A minibinder against Lentisphaerota acylphosphatase

An arginine stands out at this site on acylphosphatase from Lentisphaerota, sitting on a helix with a tyrosine beside it and a glycine-rich loop just before it. The design facing it is a helical minibinder of 93 residues. All structures and binding effects described here are computed, not measured.

Target sequence: MRKDNISFWGDKNMEVAYKVTIRGRVTGVGFRYSALDKAGEFKTIRGYVRNADYGEVEAWVQGDRKEVDMMLEWLKAGPCMARVDHFSFVEEKRDPSMTSFDII

Starting binder sequence: MSSEQIDELRRFFEEAMRDVLRSVPSSQLKSFRAYFKDAFEDLVMELESNHSDPDSLSSEELREFVESFVERQRPHIEHILRKFRRRSRRRRQ

Predicted complex (target, then binder):
């Protein structure tokens, strides 16, 4: 039995989730709004973005693997006024309660 | 910060952003309000990070801080306004 047949019955099983930590000049530069705006360009991206501390932004990025990869690449670059000095992410279990992408 | 000082900071931020608000297409006001709220939270965080006792700042010092913040944001504001205008044109099509 080939695994590619499973996708017809469980599209959500192909989703991934990451908790992302972003440090640098990333507060005071419109990072959270820009992330909200960027996430809205995708169909499946869910999660949140928040200021964890001065100079640190935390995000949860969940959705289709291809869209998540694109969102992660955007977050690593940041908006034009940001300077991302540190970027890391940890894979997490998908959270089905995430129904939108929000600033928190 | 005291609630009185936060209210004064908000008022100065509203004043500094009035020309920007006038430039926002009506169809994009919800998006602008999201930006405005987020930018104000950044303003408060930056003030508290740069001053050990923000409550000691005079009204003039607060206004100058707000105006400096908005001026640093100007390139980002212009970028957002261009996106808002582009989105407004797409809705009419």
């Amino acid at each position: 039995m080939r695994k590619d047949n499973i996708s017809f019955w469980g599209d959500k099983n192909m989703e991934v989730a990451y908790k992302v930590t972003i440090r640098g000049r990333v507060t005071g530069v419109g990072f959270r709004y820009s992330a909200l705006d960027k996430a809205g360009e995708f169909k499946t991206i869910r999660g949140y973005v928040r200021n964890a501390d001065y100079g640190e932004v935390e995000a949860w990025v969940q959705g289709d693997r291809k869209e998540v990869d694109m969102m992660l690449e955007w977050l690593k670059a940041g908006p034009c006024m940001a300077r991302v000095d540190h970027f890391s992410f940890v894979e997490e279990k998908r959270d089905p309660s995430m129904t939108s992408f929000d600033i928190i | 910060m005291s609630s009185e000082q936060i209210d004064e900071l908000r008022r100065f931020f509203e004043e500094a952003m009035r020309d920007v608000l006038r430039s926002v297409p009506s169809s994009q006001l919800k998006s602008f309000r999201a930006y405005f709220k987020d930018a104000f939270e950044d303003l408060v965080m930056e003030l508290e990070s740069n001053h050990s006792d923000p409550d000691s700042l005079s009204s003039e010092e607060l206004r100058e801080f707000v105006e400096s913040f908005v001026e640093r944001q100007r390139p980002h504001i212009e970028h957002i306004l261009r996106k808002f205008r582009r989105r407004s044109r797409r809705r009419r099509q």

In the starting model, helix 2 of the binder sets Asp38, Glu41 and Asp42 around that arginine, target Arg32. Binder Ala34 and Tyr35 rest against target Tyr33, while binder Met45 and Ser49 reach target Tyr54. On helix 3, binder Lys83 and Arg87 form salt bridges with target Asp37. Each mutant is made from, and compared with, the best design so far, called the parent.

Carrying D38G and F69I, the design is predicted to be a far weaker binder than the parent. Binder Asp38 pairs with target Arg32 and hydrogen-bonds to the backbone of target Tyr33, and glycine has no side chain for either job. Binder Phe69, on helix 3, has no steady target contact in the parent. The mutant cannot be placed reliably, so blaming the lost carboxylate is only an inference.

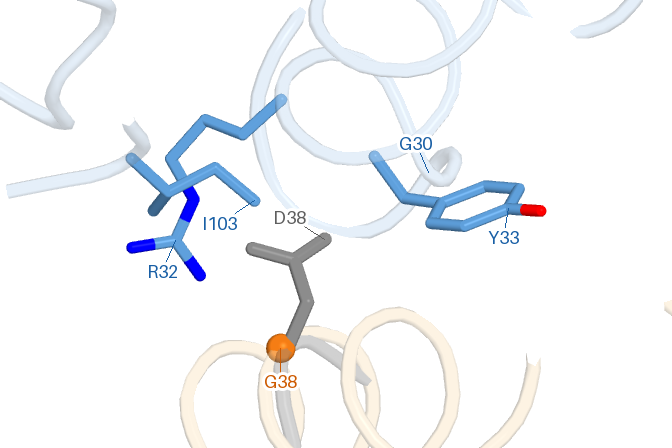
D38G laid onto the parent's pose near target Arg32 and Tyr33, with the old side chain gray, the new one orange and target residues blue. These views use one predicted model apiece and draw its polar contacts as dashes; the discussion ignores those that don't recur across predictions.

With Q5K and S49H present, the binder's hold on the target is expected to tighten greatly. Binder position 5, on helix 1, makes no lasting target contact with either residue. On helix 2, His49 lies against target Tyr54 as serine did, and binder Glu46 gains a hydrogen bond to that tyrosine. A ring may cover the tyrosine better than a short hydroxyl group, though neither edit is tested alone. Both are carried forward.

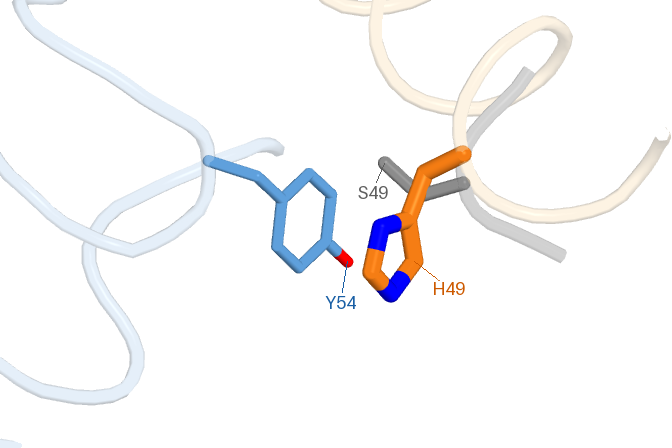
S49H on the binder beside target Tyr54.

In our computational screen, M45L with K83P is predicted to weaken binding sharply. Binder Leu45 keeps methionine's contacts with target Thr27, Asn51 and Tyr54 but misses Asp53. Binder Pro83 gives up the salt bridge to target Asp37, and the bridge from binder Arg87 disappears too, possibly because proline distorts helix 3.

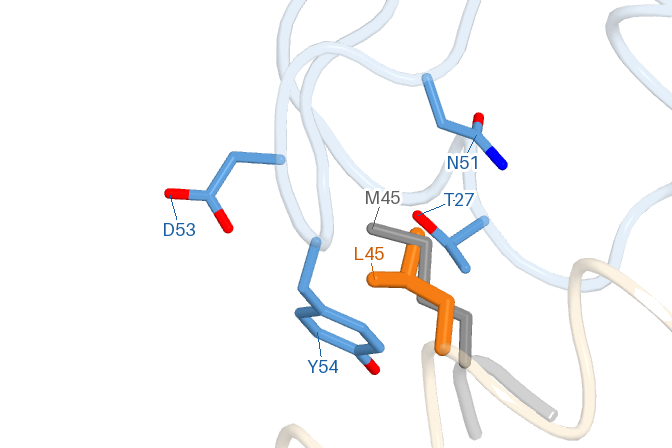
M45L among target Thr27, Asn51, Asp53 and Tyr54.

The H76I and R87H edits together are about neutral for predicted affinity, and the parent stays. Binder position 76, on helix 3, exchanges contact with target Gly30 for Val29 and Met81, while binder His87 lacks arginine's salt bridge to target Asp37. New hydrophobic packing may offset the lost charge pair, or both changes may matter little.

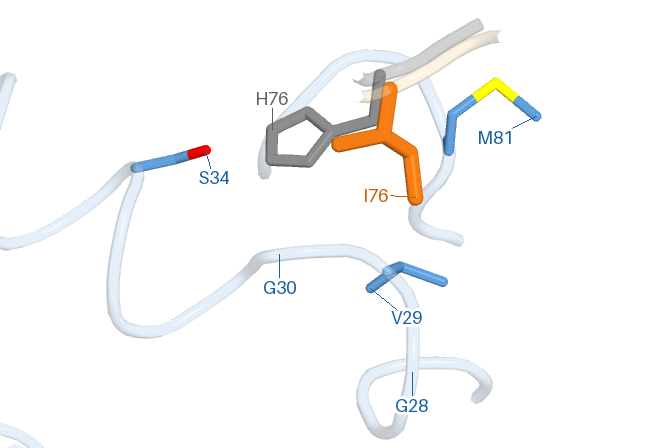
H76I near target Val29, Gly30 and Met81.

Next to the parent, the mutant with D38W and I80F is predicted to bind far worse. Binder Trp38 still lies against target Arg32, Tyr33 and Ile103, but cannot form the salt bridge. Binder Phe80, on helix 3, meets target Tyr33 as isoleucine did. This suggests that bulk is a poor substitute for charge beside the arginine.

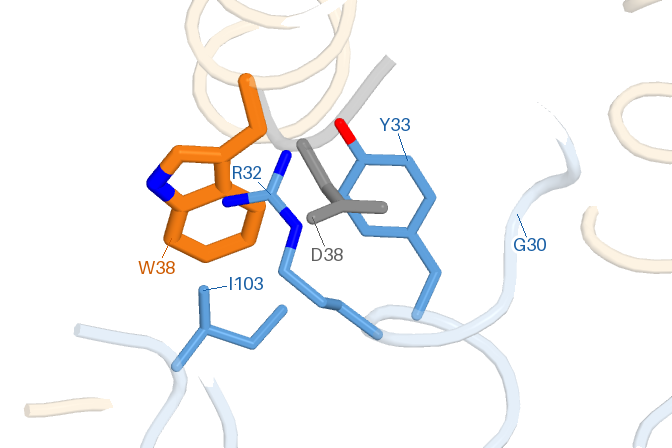
D38W with target Arg32, Tyr33 and Ile103.

The mutant with K83Y and R87Q, modelled in complex with the target, is seemingly a much weaker binder. Binder Tyr83 rests against target Asp37, and binder Gln87 makes no persistent contact. Both edits remove a positive charge, so the likely cost is that the aspartate loses its salt bridges to helix 3.

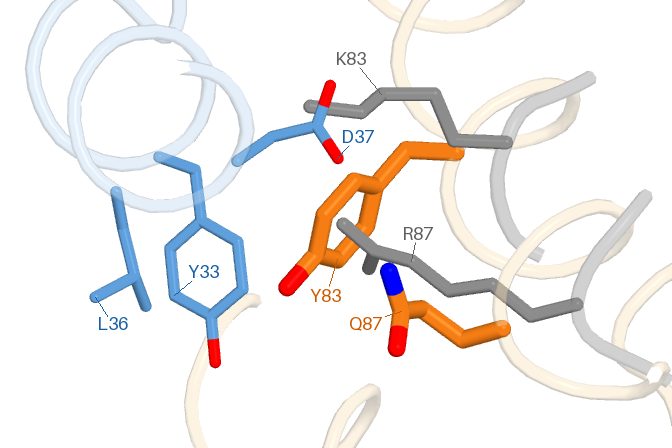
K83Y and R87Q near target Tyr33, Leu36 and Asp37, with the old binder laid onto the new pose.

Carrying D38M and I80V, the design is expected to bind far more weakly than the parent. Binder Met38 keeps a main-chain hydrogen bond to target Arg32 and touches target Ile103, but loses the salt bridge and the contacts with target Tyr33. Binder Val80 still meets that tyrosine, which again points toward the missing aspartate.

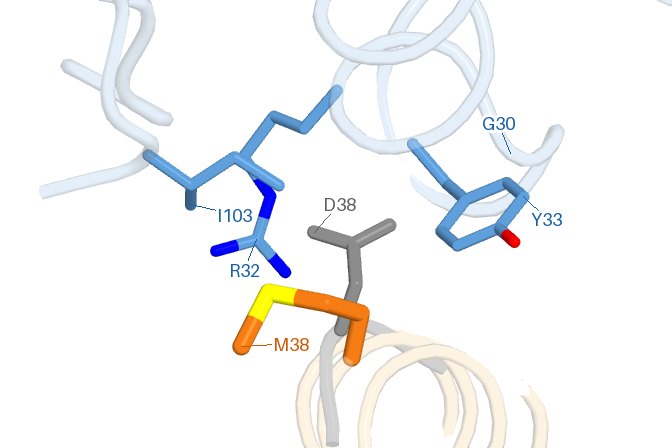
D38M beside target Arg32, Tyr33 and Ile103.

With H76W present, the binder's hold is predicted to loosen. Where binder His76 touches only target Gly30, tryptophan also spreads over target Ser34, Pro79 and Met81. The wider contact does not explain the loss, although the large indole may fit awkwardly between these loops.

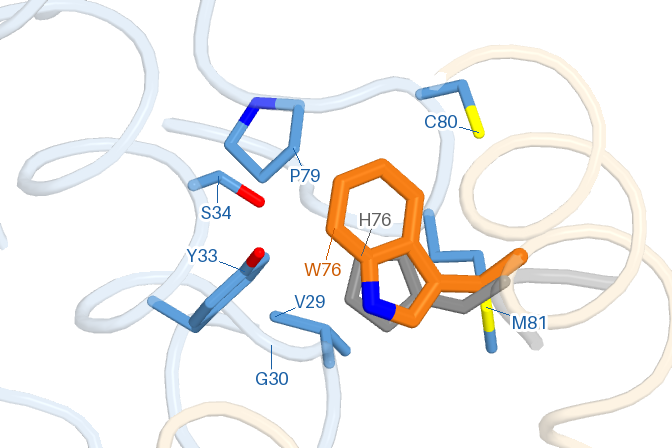
H76W among target Gly30, Ser34, Pro79 and Met81.

In the calculations, M45Q is predicted to weaken binding. Binder Gln45 hydrogen-bonds to target Asn51 and stays against Tyr54, but gives up methionine's packing with target Thr27, Asn51 and Asp53. Binder Asp38 also loses its main-chain bond to target Arg32. Polar as this patch is, it seems to prefer a flexible nonpolar side chain lying across it.

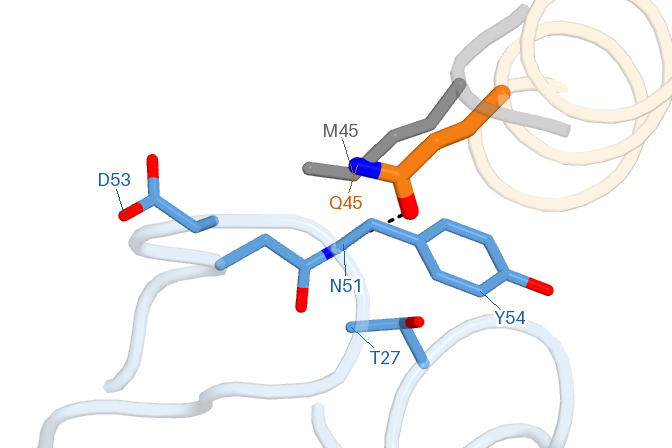
M45Q with target Thr27, Asn51, Asp53 and Tyr54.

The D38V and R87Q edits reduce computed affinity. Binder Val38 sits against target Arg32 and Ile103 without the salt bridge, and binder Gln87 lets go of target Asp37. Either lost charge could contribute. The drop is milder than in the earlier mutants that replace binder Asp38, for reasons the contacts leave unclear.

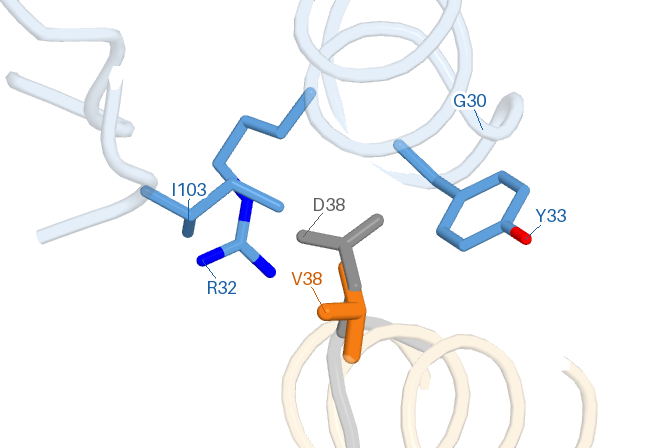
D38V near target Arg32, Tyr33 and Ile103.

Compared with the parent, the mutant with D42Q and R72M is predicted to bind much worse. Binder Gln42 retains the hydrogen bond to the backbone of target Gly28 but loses the salt bridge to target Arg32, and nearby binder Asp38 loses hydrogen bonds as well. Binder Arg72, on helix 3, only grazes target Met81 in the parent, making position 42 the likelier cause.

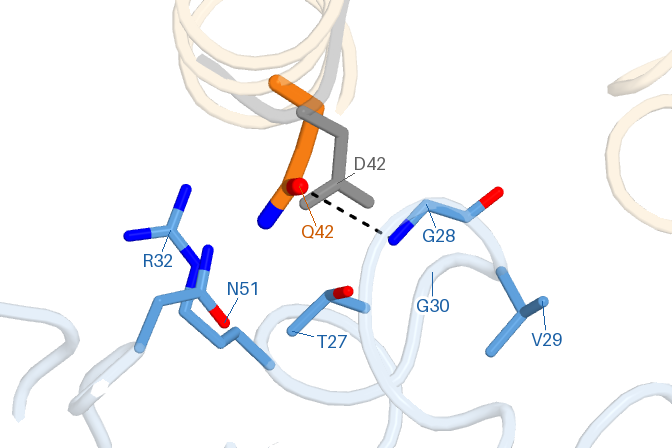
D42Q with target Gly28, Arg32 and Asn51.

The mutant with A16L and Q73N, modelled on the target, appears to be a stronger binder. The shorter binder Asn73, on helix 3, keeps glutamine's hydrogen bond to the backbone of target Gly28, and binder His76 gains one to target Ser34. Binder Leu16, on helix 1, has no steady target contact but might improve the binder's own packing. Their effects cannot be separated, and both edits join the parent.

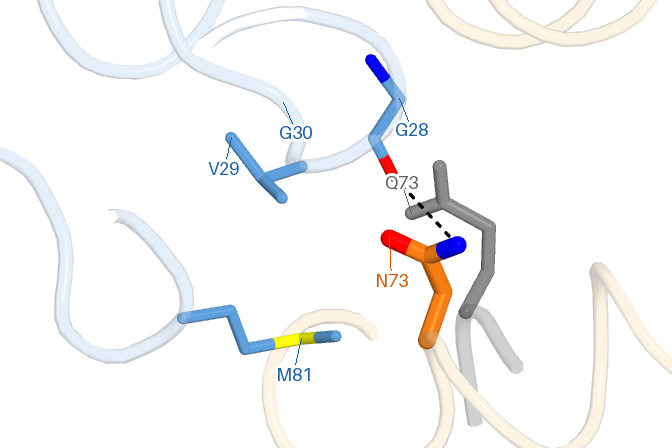
Q73N beside target Gly28, Val29, Gly30 and Met81.

Carrying A34Y and D38W, the design is predicted to be far weaker than its new parent. Binder Tyr34 contacts target Leu36, where alanine met Tyr33. Binder Trp38 loses the salt bridge to target Arg32 and the contacts with Tyr33. A second large loss with this tryptophan, alongside a different edit, adds to the case for aspartate.

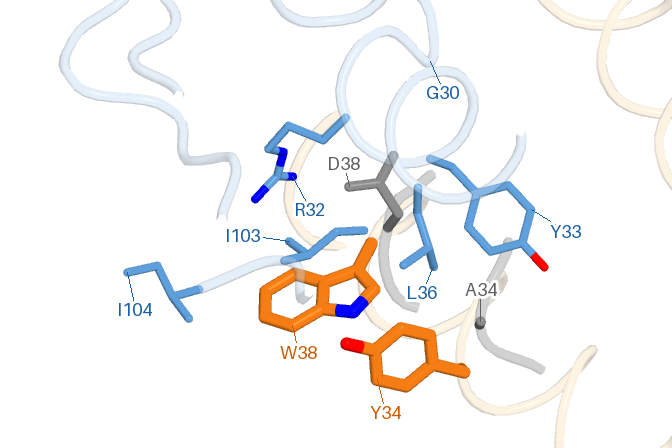
D38W and A34Y near target Arg32, Tyr33, Leu36 and Ile103.

With D42G and R72K present, the binder's hold is expected to loosen greatly. In this parent, binder Asp42 pairs with target Arg32 and hydrogen-bonds to the backbone of target Gly28 and Gly30, whereas glycine merely brushes Gly28. Binder Lys72 is as marginal as the arginine was. The carboxylate linking the target's arginine and loop is probably the main loss.

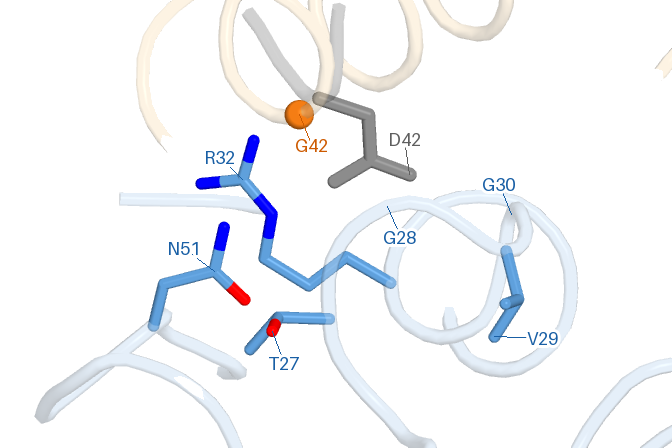
D42G with target Gly28, Gly30 and Arg32.

In our screen, E41K with K83N is predicted to weaken binding severely. Binder Lys41 puts a positive charge where glutamate paired with target Arg32. Binder Asn83 loses lysine's salt bridges to target Asp37 and the target's own Glu41. Charge matching suffers on both binder helices, and either edit could account for the result.

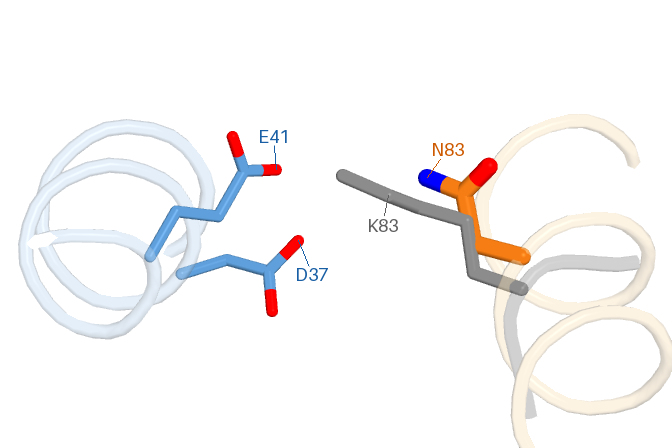
K83N near target Asp37 and Glu41.

The Y35R and R72T edits greatly reduce predicted affinity, leaving no trustworthy model of the complex. In the parent, binder Tyr35 rests on target Tyr33 and binder Arg72 hardly reaches target Met81. Trading an aromatic contact for a positive charge in the region of target Arg32 is a plausible but unconfirmed cause.

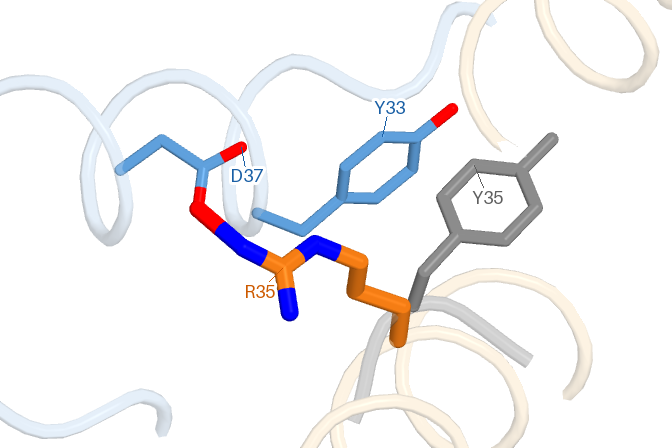
Y35R with target Tyr33 and Asp37.

Next to the parent, the mutant with F69L and K83W is computed to bind far worse, and its position on the target is uncertain. Tryptophan cannot reproduce the salt bridges from binder Lys83 to target Asp37 and Glu41. Binder Phe69 only skims target Gly28 in the parent, but replacing it might disturb the binder's fold.

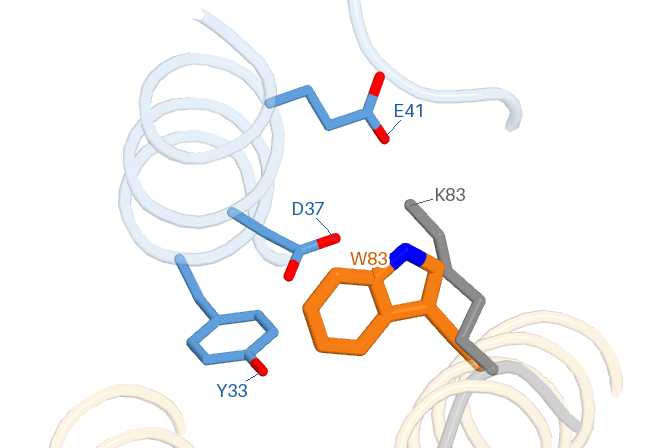
K83W laid onto the parent's pose near target Tyr33, Asp37 and Glu41.

The H76F mutant, modelled in the complex, is seemingly a stronger binder and becomes the parent. Binder Phe76 gives up histidine's hydrogen bond to target Ser34, keeps the contact with Gly30 and adds packing against target Tyr33 and Met81. A medium-sized nonpolar ring appears to suit this spot. Neither isoleucine nor tryptophan packed against Tyr33, though both were tried in an earlier parent.

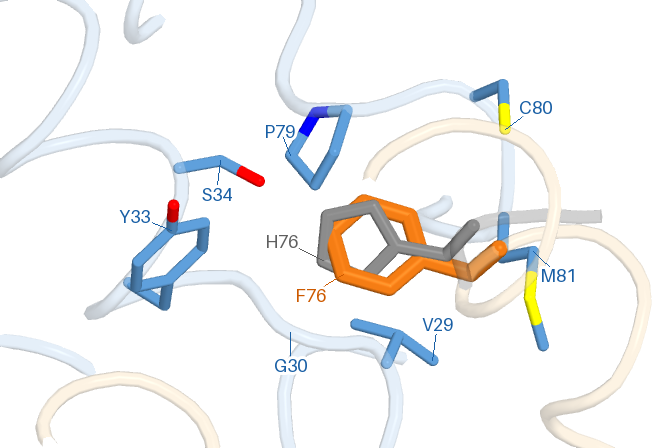
H76F among target Gly30, Tyr33, Ser34 and Met81.

Carrying A34H and S52P, the design is expected to bind more weakly than the parent. Binder His34 keeps alanine's contact with target Tyr33 and adds target Leu36, while binder position 52, in a loop, makes no steady contact before or after. The contacts offer no clear explanation, though crowding by histidine or loop strain from proline is possible.

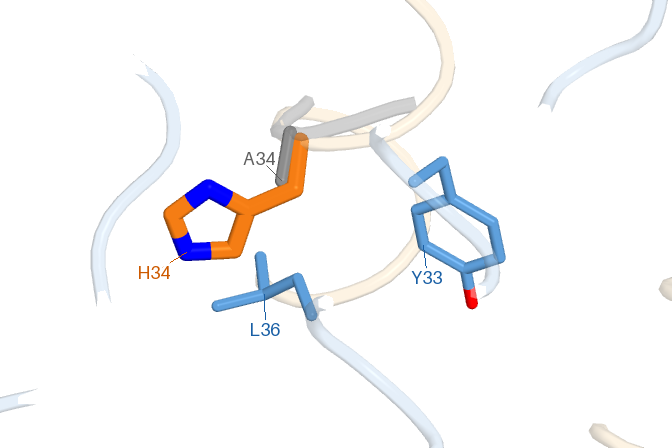
A34H beside target Tyr33 and Leu36.

The best design overall is the H76F mutant, which also inherits Q5K, A16L, S49H and Q73N. It is predicted to bind far better than the starting design, and its interface is modelled with confidence.

Final binder sequence: MSSEKIDELRRFFEELMRDVLRSVPSSQLKSFRAYFKDAFEDLVMELEHNHSDPDSLSSEELREFVESFVERNRPFIEHILRKFRRRSRRRRQ

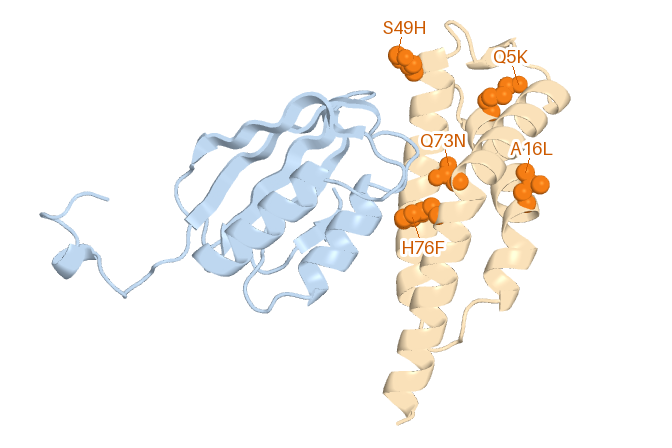
The whole final complex, with the target pale blue, the binder pale orange and side chains that differ from the start as orange spheres.

The predictions favor a binder that matches the target's charges. Binder Asp38, Glu41 and Asp42 surround target Arg32, with the aspartates also bonding to the target's backbone, and binder Lys83 and Arg87 face target Asp37. Every mutant replacing binder Asp38, Asp42 or Lys83 has lower predicted affinity, although each carries a second edit. Binder Arg87 looks less critical, since one mutant loses it at no evident net cost.

Around these charges, the models favor phenylalanine at binder position 76, against target Tyr33 and Met81, and methionine at 45, across target Thr27, Asn51, Asp53 and Tyr54. Single edits support both choices. Paired edits give more tentative support to a histidine ring at binder position 49, a short amide at 73, an aromatic residue at 35 and a small one at 34. The predictions argue against neutralizing or reversing the charges around target Arg32, putting proline into helix 3, or placing glutamine at binder position 45 or tryptophan at 76, where a new hydrogen bond or a broader contact still comes with weaker computed binding.